Interviewer: The target is human regulator of telomere elongation helicase 1.

Target sequence: SMGKQGQHAVSAYLADARRALGSAGCSQLLAALTAYKQDDDLDKVLAVLAALTTAKPEDFPLLHRFSMFVRPHHKQRFSQTCTDLTGRPYPGMEPPG

Starting minibinder: PGPSEADEETDFLILEAQFGLFLADVGKAAEERRRKEGRLSRRERRRMRREQIKFLKWLRKILASVKDKKKAEKIEREIEKEIEILA

Designer: Every structure and outcome here is a computed prediction, with no binding measurements behind it.

Interviewer: The first round is I14->L + E51->K. What do those binder residues touch?

Designer: I14, on the first helix, nestles among target L33, Y36, K37 and F69, while E51, on the second, has no lasting contact. Predicted affinity falls steeply, and the variant cannot be placed reliably. Leucine branches differently from isoleucine and may fit poorly, though the charge reversal could also matter.

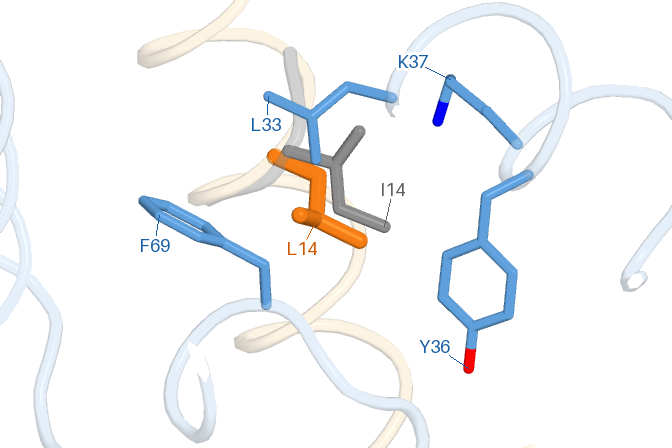
I14->L beside target L33, Y36, K37 and F69, with the old side chain gray, the new one orange and target residues blue. In every panel, a dashed line is a polar contact in that particular model; the text follows the consensus of the predictions, so the two can differ.

Interviewer: What about D25->L + K28->S? D25 grazes target S23 and S27, and K28 makes no stable contact.

Designer: The pair comes out ahead in the prediction and becomes the incumbent. L25 lies against target S23, C26 and S27, while S28 stays free. Leucine can probably cover this uncharged patch without the cost of burying an aspartate, but the swaps aren't separated.

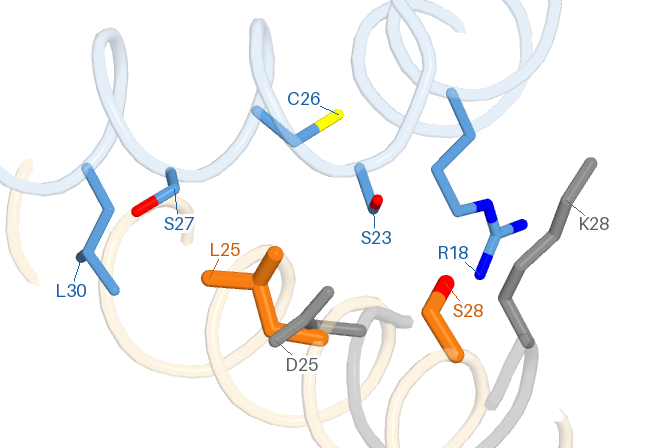
D25->L + K28->S near target R18, S23, C26, S27 and L30.

Interviewer: And A24->R, where the alanine rests against target R18?

Designer: That is predicted to diminish binding severely, leaving no trustworthy binding arrangement. A long, positive side chain beside the target's own arginine would plausibly be repelled.

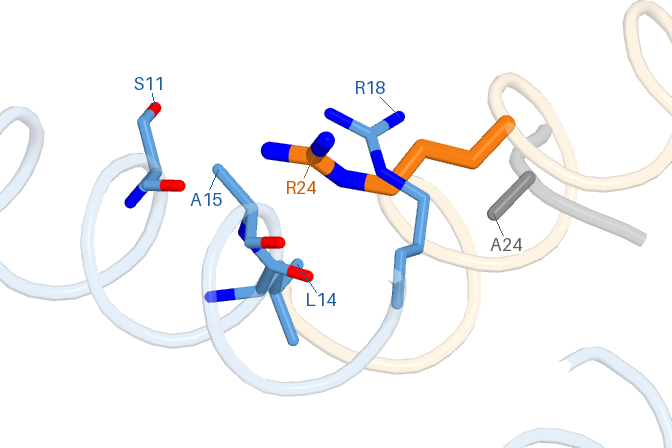
A24->R with target S11, L14, A15 and R18.

Interviewer: Next is L13->A. The leucine meets target V10, M68 and F69.

Designer: Predicted affinity rises, so the swap is kept. A13 retains only target F69. The lost contacts don't explain a gain, but perhaps a smaller side chain lets the helix settle more comfortably, and alanine itself favors helices.

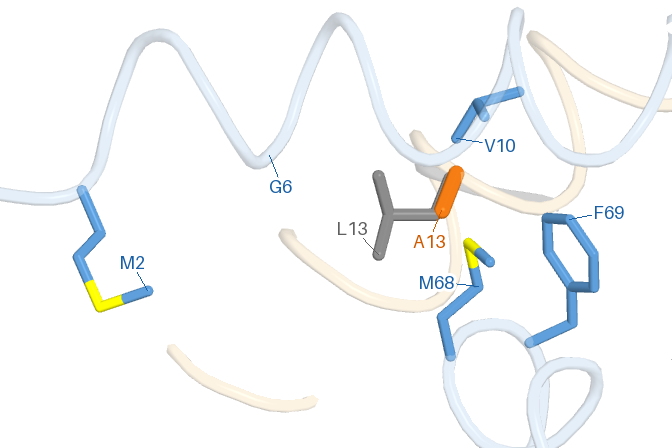
L13->A with target M2, G6, V10, M68 and F69.

Interviewer: How does F22->K + F55->Y fare? Both phenylalanines skim target L30, and F55, on the second helix, also brushes target T34.

Designer: It lands far behind in the prediction. K22 still skims target L30, but Y55 loses touch. Binder L15 gains target K37, while binder D11 and I62 lose their links to it and binder W58 leaves target Q38. Added polarity near a greasy leucine may unsettle the fit.

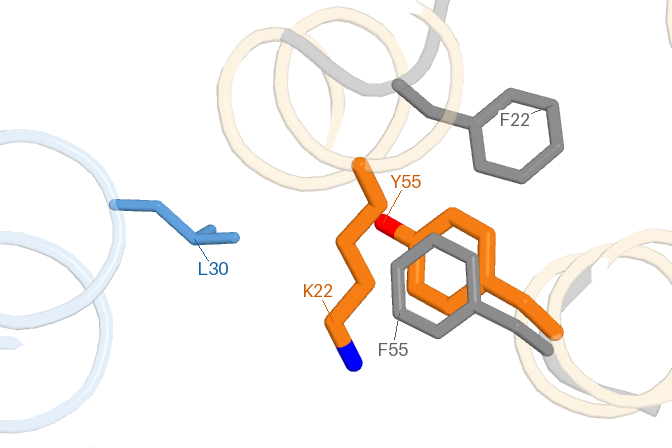
F22->K + F55->Y near target L30.

Interviewer: Then T10->V + A17->W. T10 contacts target F69, V70 and R71, and A17 sits against target F69.

Designer: Predicted affinity drops sharply, with no dependable placement on the target. I suspect tryptophan is too large for a space alanine occupies, although losing threonine's hydroxyl could contribute.

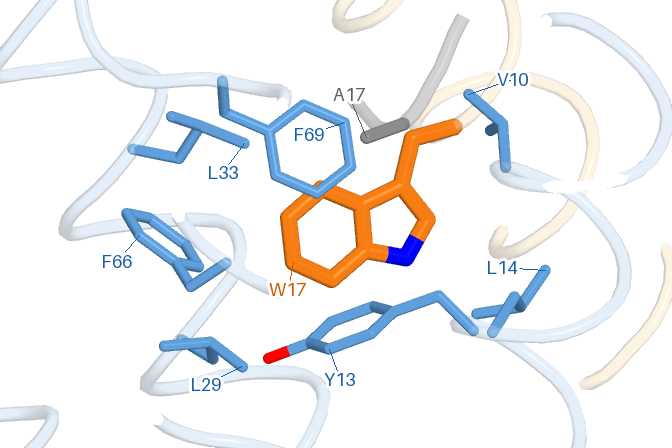
A17->W among target V10, Y13, L14, L29, L33, F66 and F69.

Interviewer: What happens with E16->M + A24->M + V66->L?

Designer: Beforehand, E16 brushes target V10 and L14, A24 touches target R18, and V66, in a loop, has no regular partner. Together the swaps are predicted to boost binding, giving a new incumbent. M16 reaches target M2, Q7 and V10, M24 spans target L14 and R18, and L66 stays uninvolved. Binder F12 picks up target M2, and binder D11 trades its backbone hydrogen bond with target K37 for a salt bridge. Flexible methionines may mold to these nonpolar surfaces, but no single swap can take the credit.

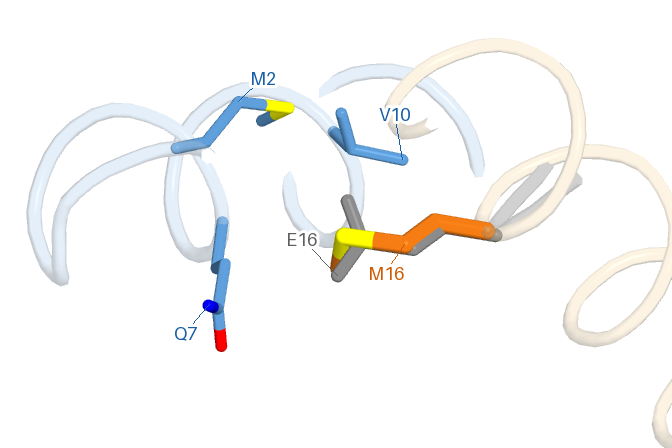
E16->M with target M2, Q7 and V10.

Interviewer: Now E9->Q + Q18->K + L25->K. What is there to begin with?

Designer: E9 touches target S1, Q18 leans on target L30 and hydrogen-bonds to target T34, and L25 covers target S23, C26 and S27. The variant trails badly in the prediction, and its position becomes uncertain. Lysines at 18 and 25 would bring charge into close-fitting sites, which is a likely cause.

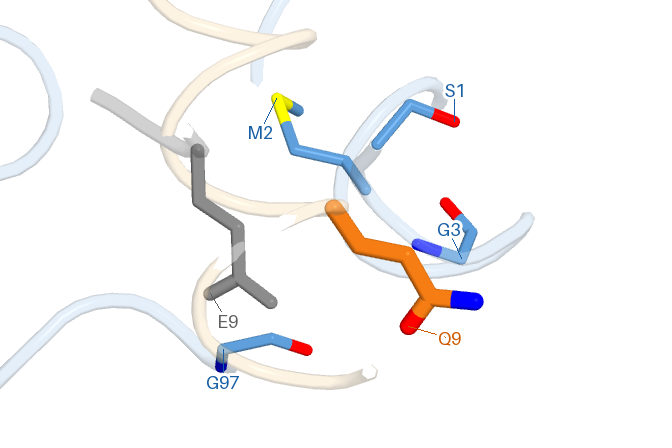
E9->Q near target S1, M2, G3 and G97.

Interviewer: And F22->L + S65->T? F22 only grazes target L30, and S65, on the second helix, has no stable contact.

Designer: Predicted affinity rises, and both swaps carry forward. L22 sits properly against target L30, as binder L25 now does, while T65 stays clear. Binder Q18 gains a hydrogen bond to target K37, and binder E31 a salt bridge to target R18, although binder D11 lets go of target K37 and binder F12 of target Q7. Leucine may fit here better than a flat ring, though threonine's share is unknown.

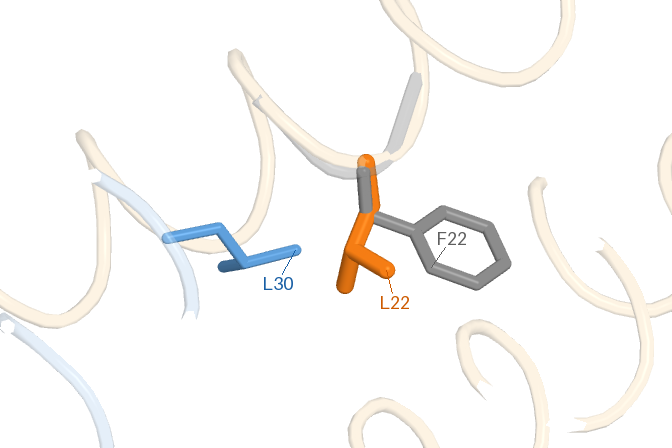
F22->L beside target L30.

Interviewer: Consider T10->M + M16->Y + M24->D. T10 contacts target F69, V70 and R71, M16 target M2, and M24 target L14, R18 and C26.

Designer: That combination is predicted to diminish binding greatly. M10 gains target K37 but loses target V70, Y16 merely brushes target S11, and D24 keeps only target R18. Binder Q18's bond to target K37 also goes. Nonpolar contact is lost at several places, and an opposite charge beside the arginine apparently cannot compensate.

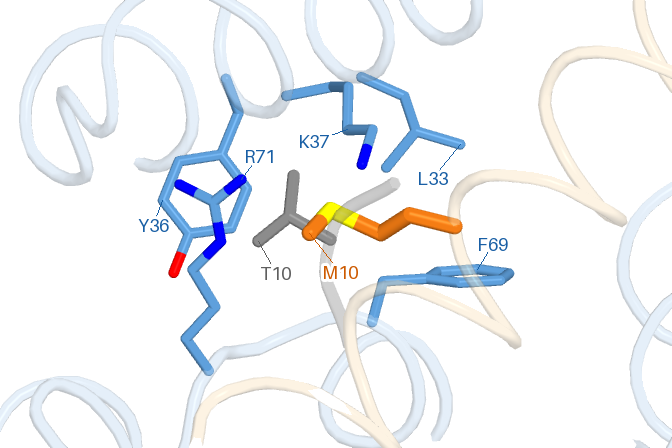
T10->M with target L33, Y36, K37, F69 and R71.

Interviewer: What of F12->W? The phenylalanine lies against target S1 and M2.

Designer: The prediction is essentially level, so the incumbent stays. W12 touches target M2 and Q7. The target's chain end is probably flexible enough to accommodate a larger ring without rewarding it.

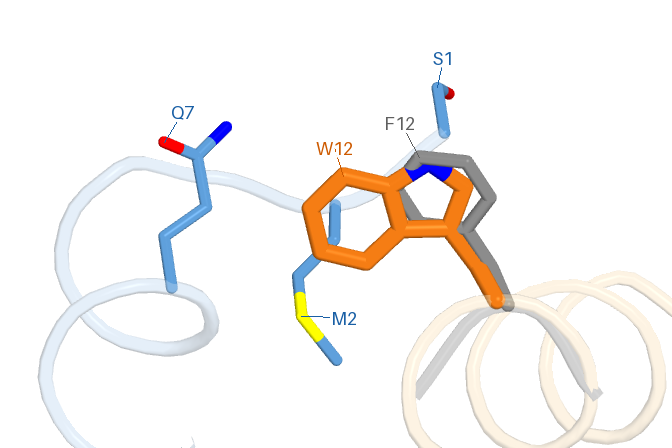
F12->W with target S1, M2 and Q7.

Interviewer: And F12->I + I14->V, with F12 in that same spot and I14 among target L33, Y36, K37 and F69?

Designer: Predicted affinity hardly moves, and neither swap is kept. I12 holds target S1 and M2. V14 retains target L33 and F69 but loses the others, and binder D11's salt bridge to target R71 disappears. Valine branches near the backbone as isoleucine does, which may preserve the essential part of the fit.

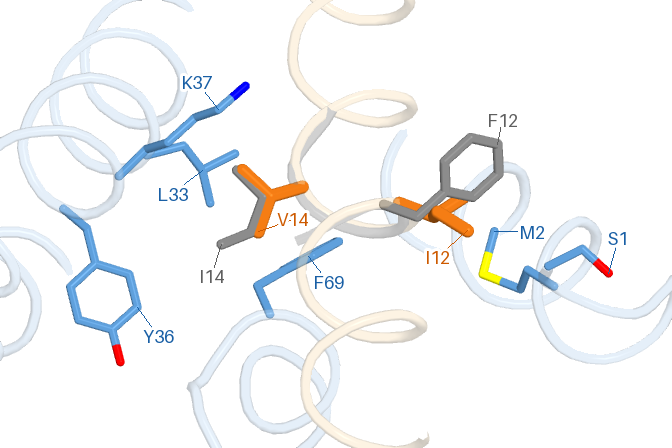
F12->I + I14->V with target S1, M2, L33, Y36, K37 and F69.

Interviewer: Next, F12->E + L23->A + E73->D. Of these, only F12 has regular partners, target S1 and M2.

Designer: It ties, roughly, in the prediction, leaving the incumbent in place. E12 keeps both contacts and hydrogen-bonds to the backbone of target M2, while A23 and D73 remain uninvolved. Position 12 seems exposed enough to accept even a charge.

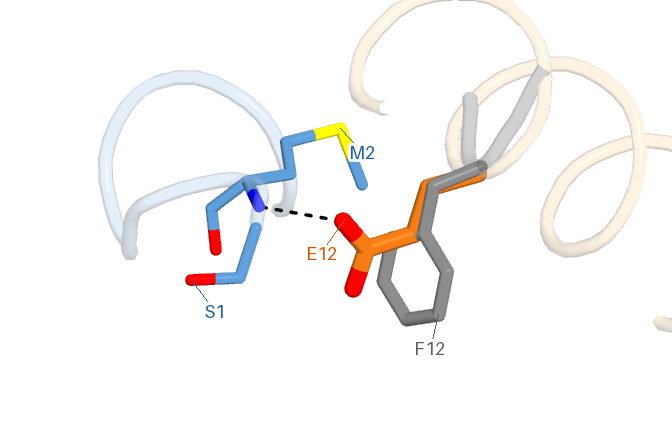
F12->E beside target S1 and M2.

Interviewer: How about A17->Y alone, replacing the alanine against target F69?

Designer: Predicted affinity plunges, and no convincing complex emerges. This isolates position 17 and supports the suspicion about tryptophan: a large ring probably holds the helix away from the target.

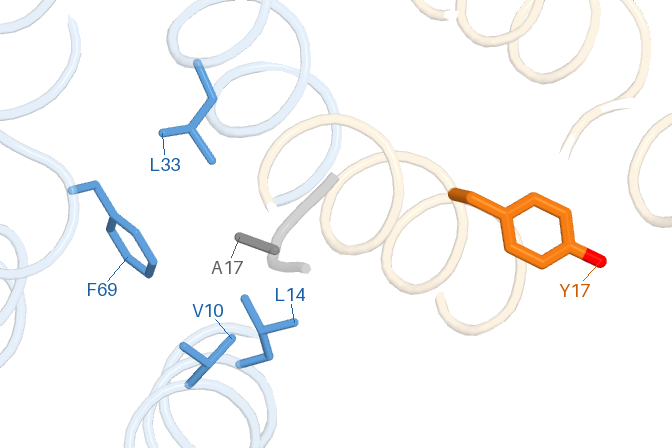
A17->Y among target V10, L14, L33 and F69.

Interviewer: And G20->Y? The glycine makes only glancing contact with target L14.

Designer: It comes out far behind in the prediction. Y20 and binder A17 now press on target L14, binder E9 reaches target S1, and binder L15 reaches target K37. However, binder Q18 loses its bond to target K37, binder M24 leaves target C26, and binder E31's salt bridge to target R18 breaks. The ring seems to act as a wedge, shifting the helix.

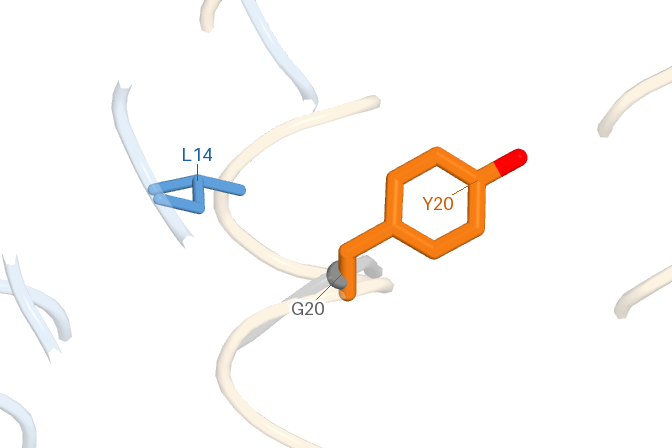
G20->Y beside target L14.

Interviewer: What does M24->A do, given that the methionine spans target L14, R18 and C26?

Designer: Predicted binding is about unchanged, and M24 stays. A24 touches only target R18, and binder E31's salt bridge is lost. Neither that bridge nor methionine's reach looks essential, so the earlier triple swap may owe more to its other changes.

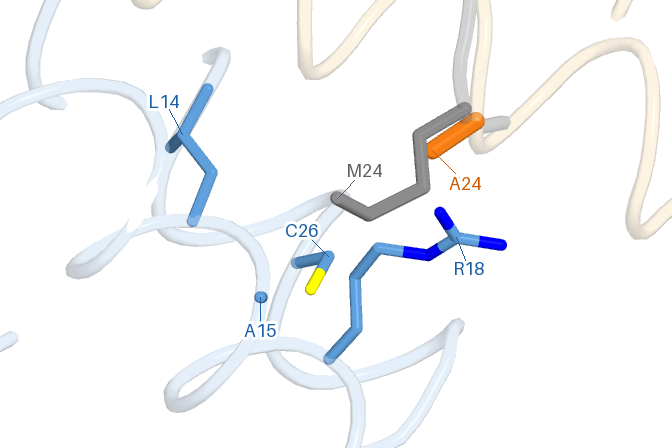
M24->A with target L14, A15, R18 and C26.

Interviewer: Then L25->Q + I62->N. L25 covers target S23, C26, S27 and L30, and I62, on the second helix, also meets target L30.

Designer: The pair is predicted to diminish binding substantially. Q25 has just a hydrogen bond to target S27, and N62 grazes target K37. Binder E9 bonds to target M2's backbone and binder D11 and L15 gain target K37, but binder Q18, M24 and E31 lose the same links as with G20->Y. The new contacts probably cannot replace the nonpolar cover around target L30.

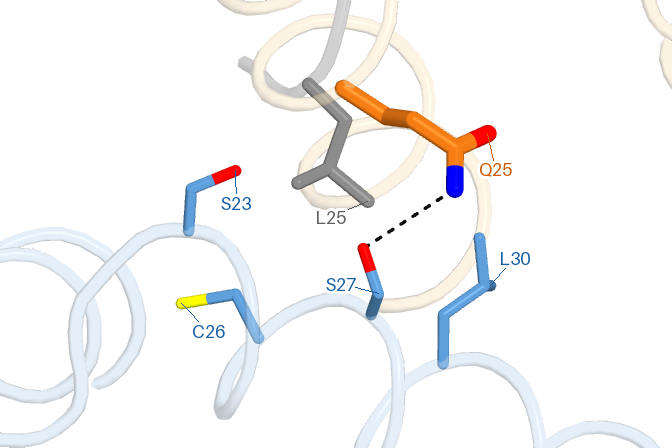
L25->Q with target S23, C26, S27 and L30.

Interviewer: What about E9->S + I14->L + A17->L? E9 brushes target M2, I14 sits among target L33, Y36, K37 and F69, and A17 meets target F69.

Designer: Predicted affinity falls a long way, and the binder docks differently. S9 and L17 have no lasting contacts, and L14 only skims target L30. Crowding at 17 would fit the earlier rounds. Leucine at 14 is suspect too, but never appears alone.

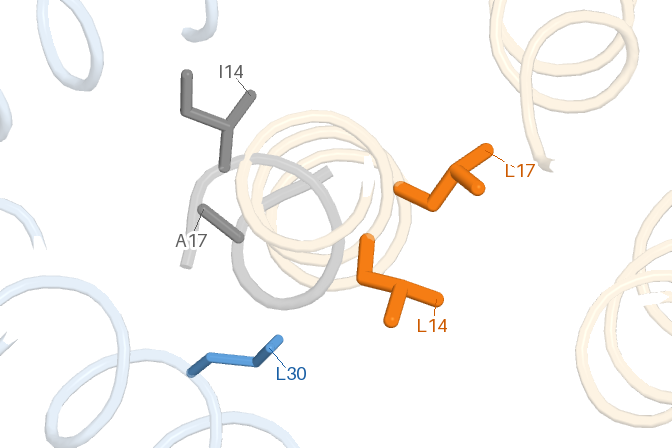
I14->L + A17->L near target L30.

Interviewer: Which design is best overall?

Designer: The incumbent carrying L13->A + E16->M + F22->L + A24->M + D25->L + K28->S + S65->T + V66->L. It comes out far ahead of the start in the prediction, with a confidently modelled interface.

Its sequence: PGPSEADEETDFAILMAQFGLLLMLVGSAAEERRRKEGRLSRRERRRMRREQIKFLKWLRKILATLKDKKKAEKIEREIEKEIEILA

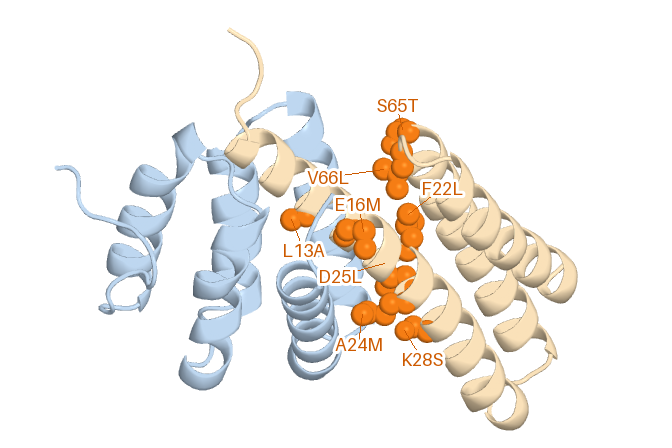
The final complex, with the target pale blue, the binder pale orange and side chains that differ from the start as orange spheres.

Interviewer: So what does this target want from a binder?

Designer: The predictions favor a close-lying helix with two largely nonpolar contact areas. Around target L33 and F69, they favor isoleucine or valine at binder position 14 and small alanines at 13 and 17, with binder T10 alongside. Around target C26 and L30, they favor leucines at binder 22 and 25, next to binder L21 and backed by F55, W58 and I62 from the second helix. Binder L21 and W58 are never varied, so their importance is inferred from contacts.

Binder Q18 hydrogen-bonds to target T34 and K37, and binder M16 reaches target M2. Position 12 accepts varied chemistry, position 24 takes alanine or methionine, and the salt bridges from binder D11 and E31 appear dispensable.

The clearest things to avoid are bulky rings at binder 17 or 20 and arginine at 24. Combined swaps also argue, less directly, against leucine at 14 and against polar or charged replacements for the nonpolar residues surrounding target L30.